Client: My target is a single-stranded DNA-binding protein from Nocardiaceae: MAEAPDPDRENPAAYEVLSERDFALLVKDPDSAVGRKIVLFGVVTQFDAATGTRQFRADTGPIQLESAYAYNQNTAVEARDAALVADVVEDDVVKMYVEVGGSVSYDTQIGGRTTVPGVIVNMIEIVD

My starting nanobody, numbered sequentially along the chain: QVQLQESGGGLVQPGGSLRLSCAASGSTISGYALGWYRQPPGKQREWVATINADGGARYADSVKGRFAISRDNAKNTVYLQMNDLKPEDTAVYYCNARRLFKESWGQGTQVTVSS

Predicted complex (target, then binder):
Amino acid sequence: MAEAPDPDRENPAAYEVLSERDFALLVKDPDSAVGRKIVLFGVVTQFDAATGTRQFRADTGPIQLESAYAYNQNTAVEARDAALVADVVEDDVVKMYVEVGGSVSYDTQIGGRTTVPGVIVNMIEIVD
Amino acid sequence: QVQLQESGGGLVQPGGSLRLSCAASGSTISGYALGWYRQPPGKQREWVATINADGGARYADSVKGRFAISRDNAKNTVYLQMNDLKPEDTAVYYCNARRLFKESWGQGTQVTVSS
């Protein structure tokens, strides 16, 4: 069943720019924030066959930073449409308009388990 | 996986009211964004209202002031109160629940507004 359009989904003005404090509070309990639309910046840390065609990992933050190494919030990302991220690769620095999707857990390569915030990308830009 | 079932649709005269219910099973709706969508005859499905996990609600311009979405996590149910109904509100109404990697739709309930 095709997903129905939400006119706010593609409207940048509908997305909150969070302070670092508000983002830290959101990340403590992402499940309580599911559905909120926010702006995130970050660097793509993994986008390959193991993550899938529209799913990737990024280190994120609520404000744009000068160094990709400064982003420190491991975040699971799903693009709403694979076409949105067709040109996105590992190490890209991105600005994303996202909907909070809750907490997600996955097994790590070394056998442990990690729980991180997850977001759904509705619009994305590769930035310098 | 959450399963959703709508109820409360029917035939109503213009200016009337209906309350739609959407009962969820299989998982709690806590931690989901919930929504109502509708498909008018011969048209594509359109967004009506969404309520976030924190209770924040948003509405399509065409229904603002007339419709109210609410959630009752204890009853695992989302509602749509529809007031001052108009013929253009005639549609199949669908309930939706969504979070990262998970989305569920109900089967729909018909609302017909006609004199």
């Amino acid at each position: 069943m095709a997903e129905a359009p939400d006119p706010d989904r593609e409207n940048p003005a509908a997305y909150e720019v969070l302070s670092e404090r508000d983002f830290a509070l959101l990340v403590k309990d992402p499940d309580s924030a599911v559905g909120r639309k926010i702006v995130l910046f970050g660097v793509v840390t993994q986008f390959d066959a193991a993550t899938g065609t529209r799913q990737f990992r990024a280190d994120t933050g609520p404000i744009q930073l000068e160094s990709a190494y400064a982003y420190n919030q491991n975040t699971a990302v799903e693009a709403r449409d694979a076409a949105l991220v067709a040109d996105v690769v590992e190490d890209d620095v991105v600005k994303m308009y996202v909907e909070v999707g809750g907490s997600v857990s996955y097994d790590t390569q070394i056998g442990g388990r990690t729980t991180v915030p997850g977001v759904i990308v509705n619009m994305i830009e590769i930035v310098d | 996986q959450v399963q959703l079932q709508e109820s409360g649709g029917g035939l109503v005269q213009p200016g009337g009211s209906l309350r739609l219910s959407c009962a969820a099973s299989g998982s709690t709706i806590s931690g989901y964004a919930l929504g109502w969508y509708r498909q008018p005859p011969g048209k594509q499905r359109e967004w009506v209202a969404t309520i976030n996990a924190d209770g924040g609600a948003r509405y399509a311009d065409s229904v603002k002031g007339r419709f109210a979405i609410s959630r009752d996590n204890a009853k695992n149910t989302v509602y749509l109160q529809m007031n001052d109904l108009k013929p253009e509100d005639t549609a199949v109404y669908y309930c939706n629940a969504r979070r990262l990697f998970k989305e569920s739709w109900g089967q729909g309930t018909q609302v017909t507004v006609s004199s």

Where do they meet?

Consultant: The nanobody covers the target's N-terminal tail, the stretch from Asp31 to Lys37, and strands carrying Glu78, Glu99, Gly101, Val104 and Ile120. All structures and binding changes here come from computation, not measurement.

Client: What does Ala53Val do in CDR2?

Consultant: Predicted affinity falls sharply. Alanine nestles against the target's Ser32 and Val34, with a backbone hydrogen bond to the latter. Valine yields no reliable pose, perhaps because its branch needs more room.

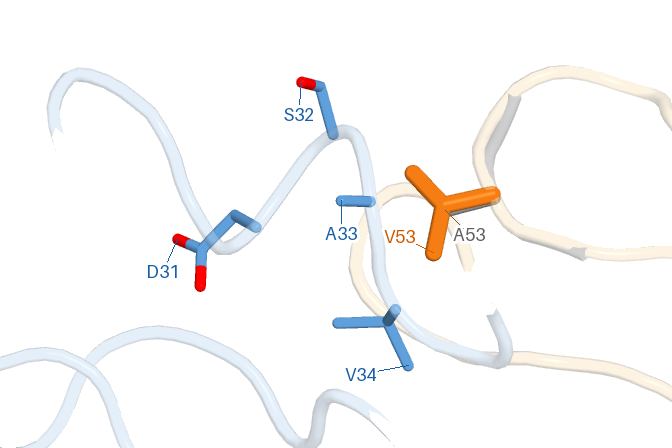
Ala53Val overlaid on the earlier pose near target Asp31 to Val34, with the old side chain gray, the new orange and target residues blue. These views use one predicted model apiece and draw its polar contacts as dashes; some don't hold up in repeat predictions, and the text doesn't count them.

Client: And Ser30Arg, in CDR1?

Consultant: Predicted affinity rises. Serine has no steady partner, whereas arginine forms salt bridges with the target's Asp29 and Asp31. Its length and positive charge seem to suit this acidic patch. This candidate becomes the baseline.

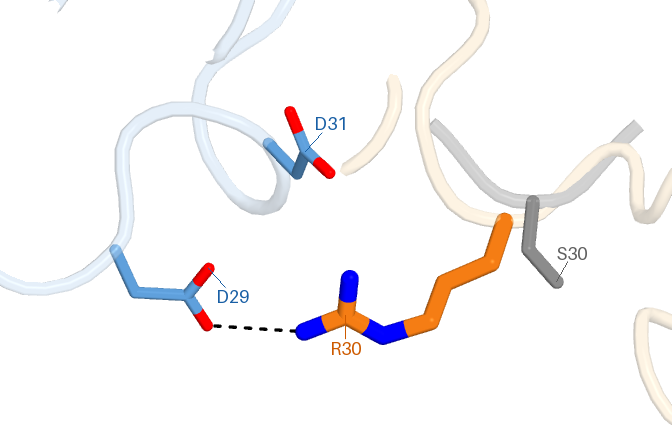
Ser30Arg beside target Asp29 and Asp31.

Client: What about Arg99Lys in CDR3?

Consultant: It lowers predicted affinity. Lysine keeps the salt bridge to target Asp31 but loses arginine's hydrogen bond to the backbone of target Ser103. Charge alone appears insufficient; arginine's broader head can serve both partners.

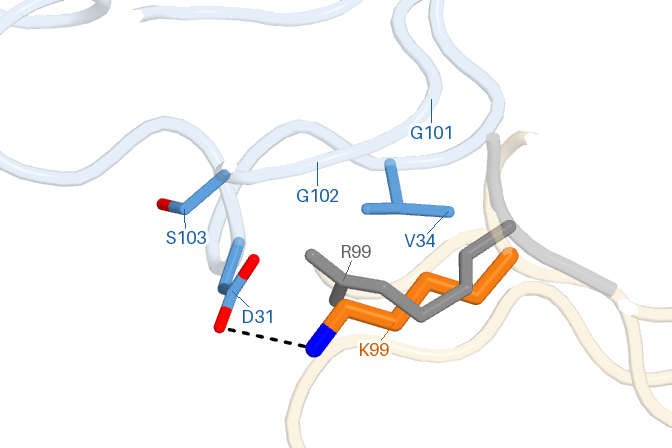
Arg99Lys with target Asp31, Val34 and Ser103.

Client: How does Ala53Tyr fare?

Consultant: Predicted affinity drops steeply, and the complex cannot be placed with confidence. The ring is probably too big for alanine's spot against target Ser32 and Val34.

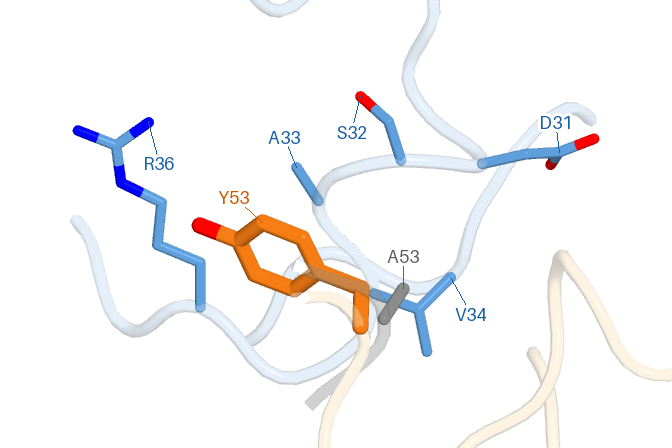
Ala53Tyr near target Asp31 to Val34 and Arg36.

Client: And Ala53Ile?

Consultant: Another large fall in predicted affinity, again without a dependable pose. Like valine, isoleucine branches close to the backbone, which may obstruct the hydrogen bond to target Val34.

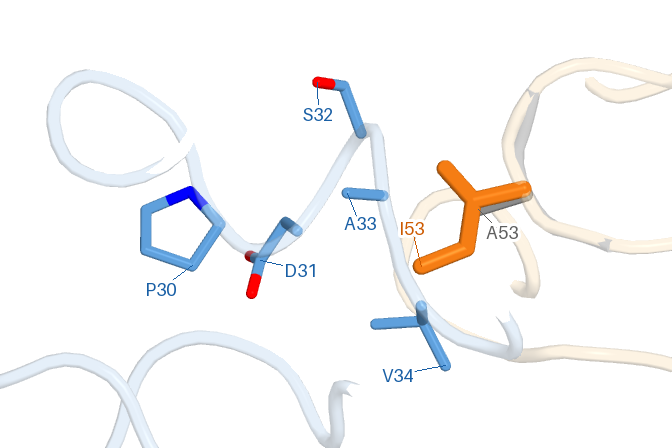
Ala53Ile overlaid on the earlier pose beside target Pro30 to Val34.

Client: What happens with Leu100Ile in CDR3?

Consultant: Predicted affinity rises greatly. Both side chains lie against the target's Glu78, Gly101, Val104 and Gly118, with a backbone hydrogen bond to Gly101, but isoleucine trades target Ile120 for Val119. Nanobody framework residues Arg45 and Trp47 also gain backbone hydrogen bonds to target Ala4. A better-fitting shape may reseat the binder, though the local change hardly explains so large a gain. The baseline now carries Ser30Arg/Leu100Ile.

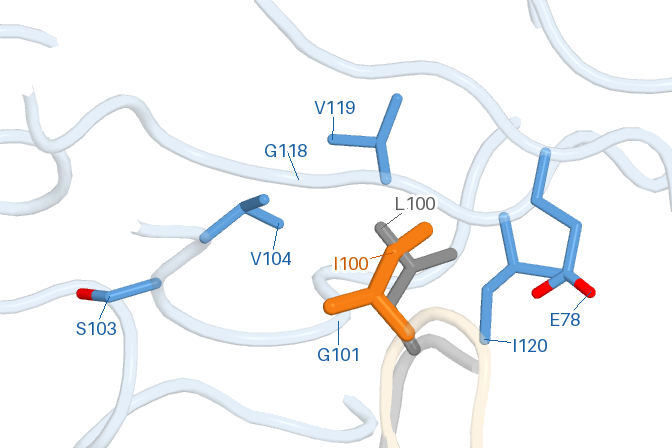
Leu100Ile among target Glu78, Gly101, Val104, Val119 and Ile120.

Client: How about Ala33Ile in the nanobody's CDR1?

Consultant: That brings a steep fall in predicted affinity. Isoleucine keeps alanine's contact with target Val34 and adds Gly35, but the framework's hydrogen bonds to target Ala4 disappear. The extra bulk may nudge the nanobody out of position.

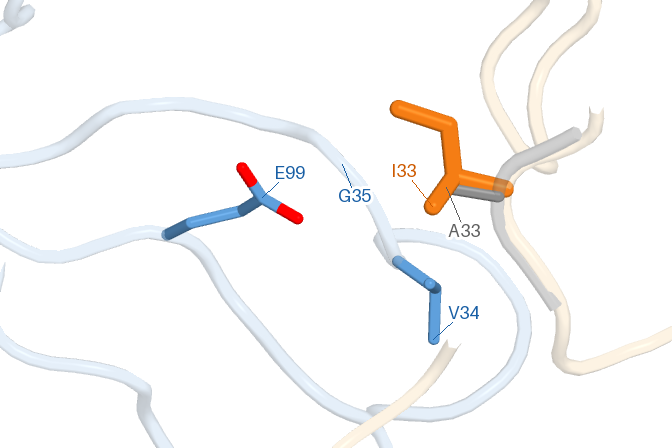
Ala33Ile next to target Val34, Gly35 and Glu99.

Client: And Ile100Trp?

Consultant: Predicted affinity falls. Tryptophan reaches target Ile120 but leaves Glu78, and its hydrogen bond to Gly101 is no longer between backbones. Nanobody Arg30 loses its bridge to target Asp31, and the framework bonds to target Ala4 go too. The patch seems to accommodate a large ring only at a cost elsewhere.

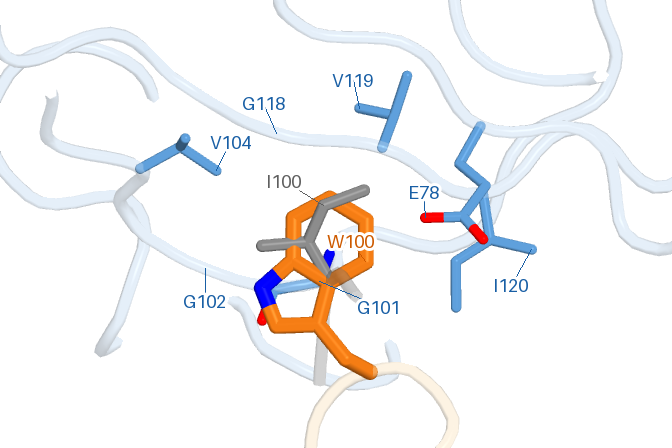
Ile100Trp among target Glu78, Gly101, Val104 and Ile120.

Client: What does Arg58Tyr do in CDR2?

Consultant: Predicted affinity is essentially unchanged, so the baseline stays. Arginine forms salt bridges with target Asp6 and Asp8, while tyrosine finds no lasting contact. Removing a positive charge near target Lys37 may offset the loss.

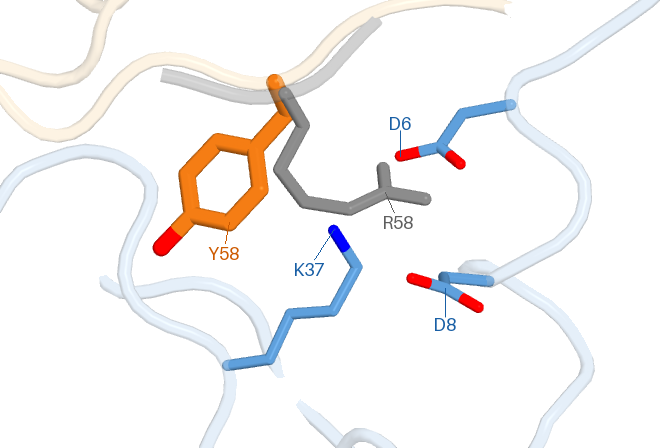
Arg58Tyr near target Asp6, Asp8 and Lys37.

Client: What about Ala53Val on the current baseline?

Consultant: Predicted affinity again falls a long way. Valine touches target Val34 but loses the backbone hydrogen bond to it and the contact with Ser32. That supports the idea of crowding.

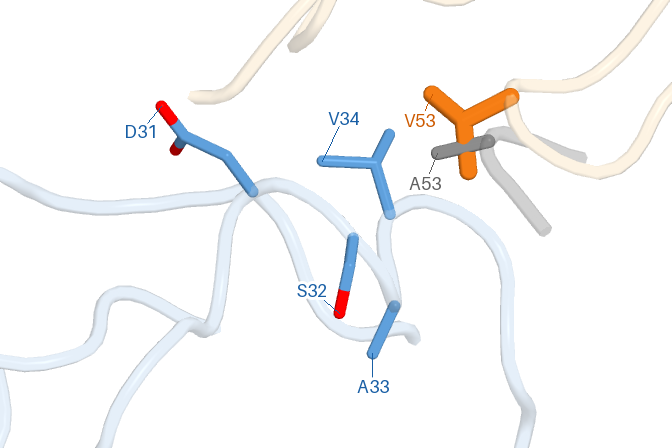
Ala53Val beside target Asp31 to Val34.

Client: And Arg98Tyr in CDR3?

Consultant: This replacement raises predicted affinity. Arginine rests on target Ile120, close to the like-charged Arg80. Tyrosine keeps the Ile120 contact, lies against target Glu99 and hydrogen-bonds to it, so a neutral, polar ring plausibly adds grip while relieving repulsion. The nanobody's Gln44 and Arg45 also gain contacts with the target's tail. Arg98Tyr joins the baseline.

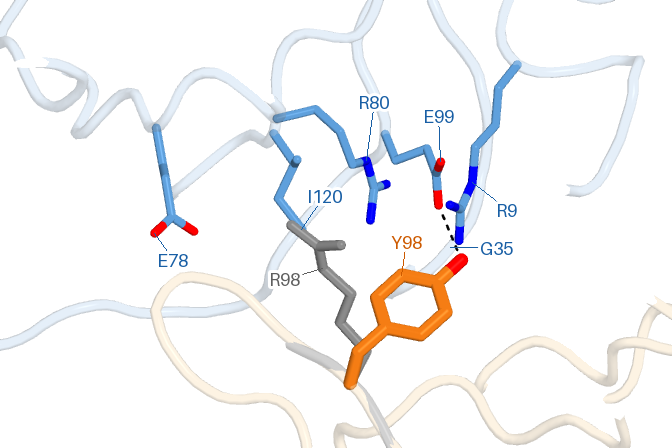
Arg98Tyr with target Arg80, Glu99 and Ile120.

Client: How does Arg58Tyr fare alongside Tyr98?

Consultant: Here predicted affinity falls. The salt bridges to target Asp6 and Asp8 vanish as before, and nanobody Gln44 also slips off target Ala4. The contacts don't clearly explain why the replacement costs more in this setting.

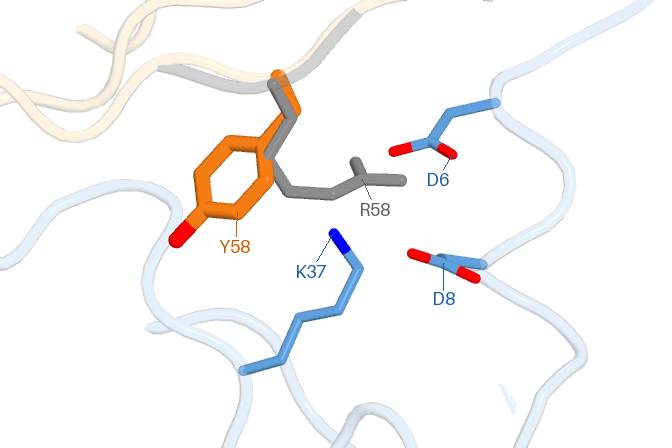
Arg58Tyr with target Asp6, Asp8 and Lys37.

Client: What about Arg99Leu?

Consultant: Predicted affinity plunges, and no trustworthy pose emerges. Leucine's side chain can supply neither the salt bridge to target Asp31 nor the hydrogen bond to Ser103. Lysine, which keeps the bridge, loses less, suggesting that both matter.

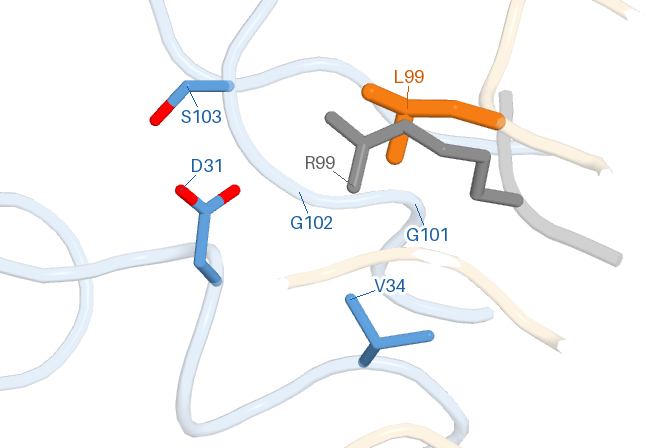
Arg99Leu near target Asp31, Val34 and Ser103.

Client: And Ala53Asn?

Consultant: The fall in predicted affinity is large. Asparagine keeps the backbone bond to target Val34 and adds a hydrogen bond to the backbone of Asp31. However, its snug contact with Val34 goes, and nanobody Asp54 loses its backbone bond to target Ser32. Even a modest polar side chain seems to disturb the loop.

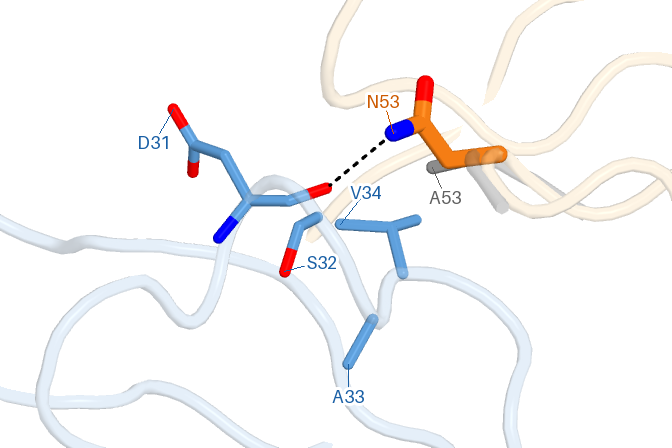
Ala53Asn beside target Asp31 to Val34.

Client: What does Ala53Tyr do on this baseline?

Consultant: It cuts predicted affinity heavily. Tyrosine lies against target Val34 and Gly35, giving up alanine's Ser32 contact and backbone hydrogen bond. Nanobody Ala33 also parts from target Val34, as though the ring wedges the surfaces apart.

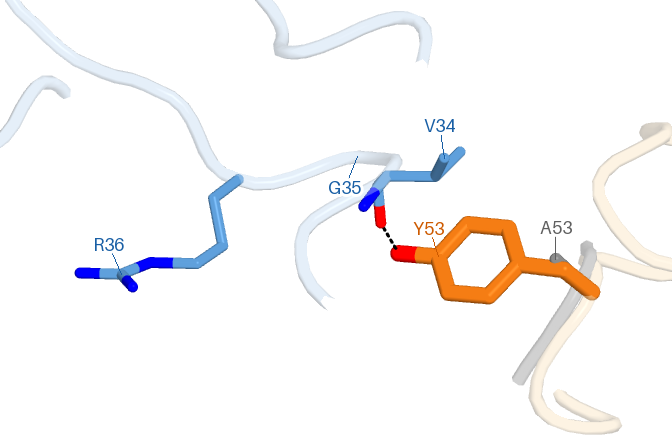
Ala53Tyr near target Val34 to Arg36, with the old binder overlaid on the new pose.

Client: How about Asn52Leu in CDR2?

Consultant: Predicted affinity holds about level, and the baseline keeps asparagine. Both residues rest against target Gly35. They are similar in size, and polarity appears to matter little here.

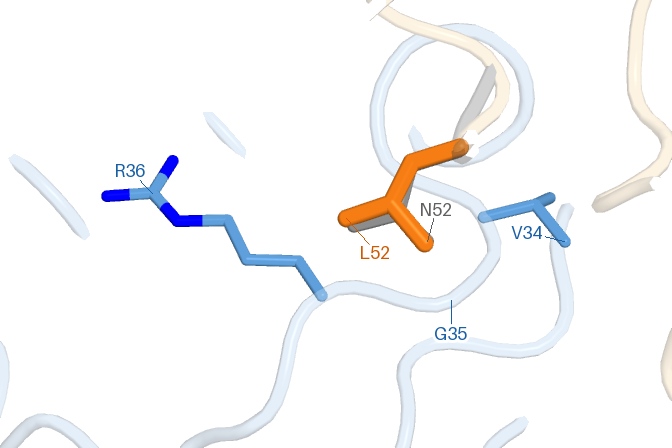
Asn52Leu beside target Val34, Gly35 and Arg36.

Client: And Ile100Asn?

Consultant: Predicted affinity falls drastically, with no convincing pose. Isoleucine covers a largely nonpolar patch that includes target Ala76, Gly101, Val104 and Val119. Asparagine's amide would probably be buried there without enough hydrogen-bond partners.

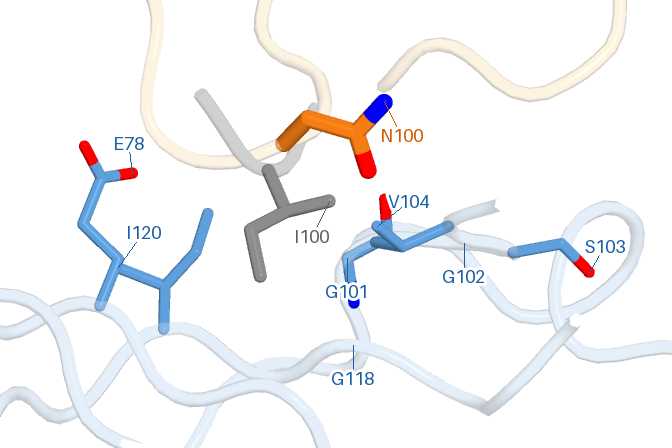
Ile100Asn overlaid on the earlier pose among target Glu78, Gly101, Val104 and Ile120.

Client: What about Tyr32Ser in CDR1?

Consultant: Predicted affinity drops markedly. Either residue only grazes target Val34, so direct contacts don't explain it. The nanobody's Gln44 and Arg45 lose some hold on the target's tail, and the ring may be supporting the binder's own loops.

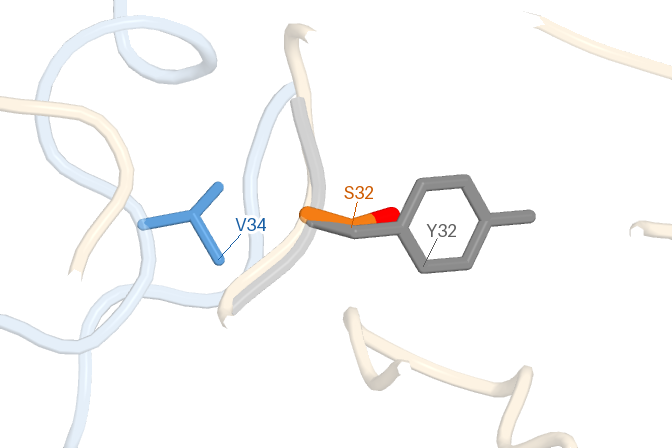
Tyr32Ser near target Val34.

Client: Which design comes out best overall?

Consultant: Ser30Arg/Arg98Tyr/Leu100Ile, with a confidently modelled interface and predicted affinity far above the start.

Its sequence: QVQLQESGGGLVQPGGSLRLSCAASGSTIRGYALGWYRQPPGKQREWVATINADGGARYADSVKGRFAISRDNAKNTVYLQMNDLKPEDTAVYYCNAYRIFKESWGQGTQVTVSS

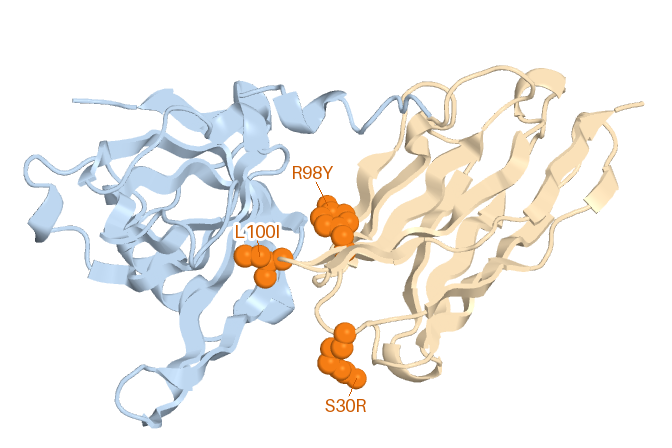
The final complex, with the target pale blue, the binder pale orange and the changed side chains as orange spheres.

Client: So what does this target want from a binder?

Consultant: In CDR3, the predictions favor a neutral, hydrogen-bonding ring at 98 against target Glu99 and Ile120, and arginine at 99 linking target Asp31 and Ser103. At 100 they favor a medium-sized hydrophobic side chain over target Gly101 and Val104, with isoleucine the best tried. Nanobody Phe101 adjoins this patch, and framework Arg45 and Trp47 hold the target's tail, though none of these is tested by replacement.

The predictions also favor arginine at nanobody position 30, facing target Asp29 and Asp31, and more weakly at 58, facing Asp6 and Asp8. Position 52 accepts asparagine or leucine. They argue against enlarging the nanobody's alanines at 33 and 53, which sit tight against target Val34, against swapping Tyr32 for serine, against lysine or leucine at 99, and against a polar or very bulky side chain at 100.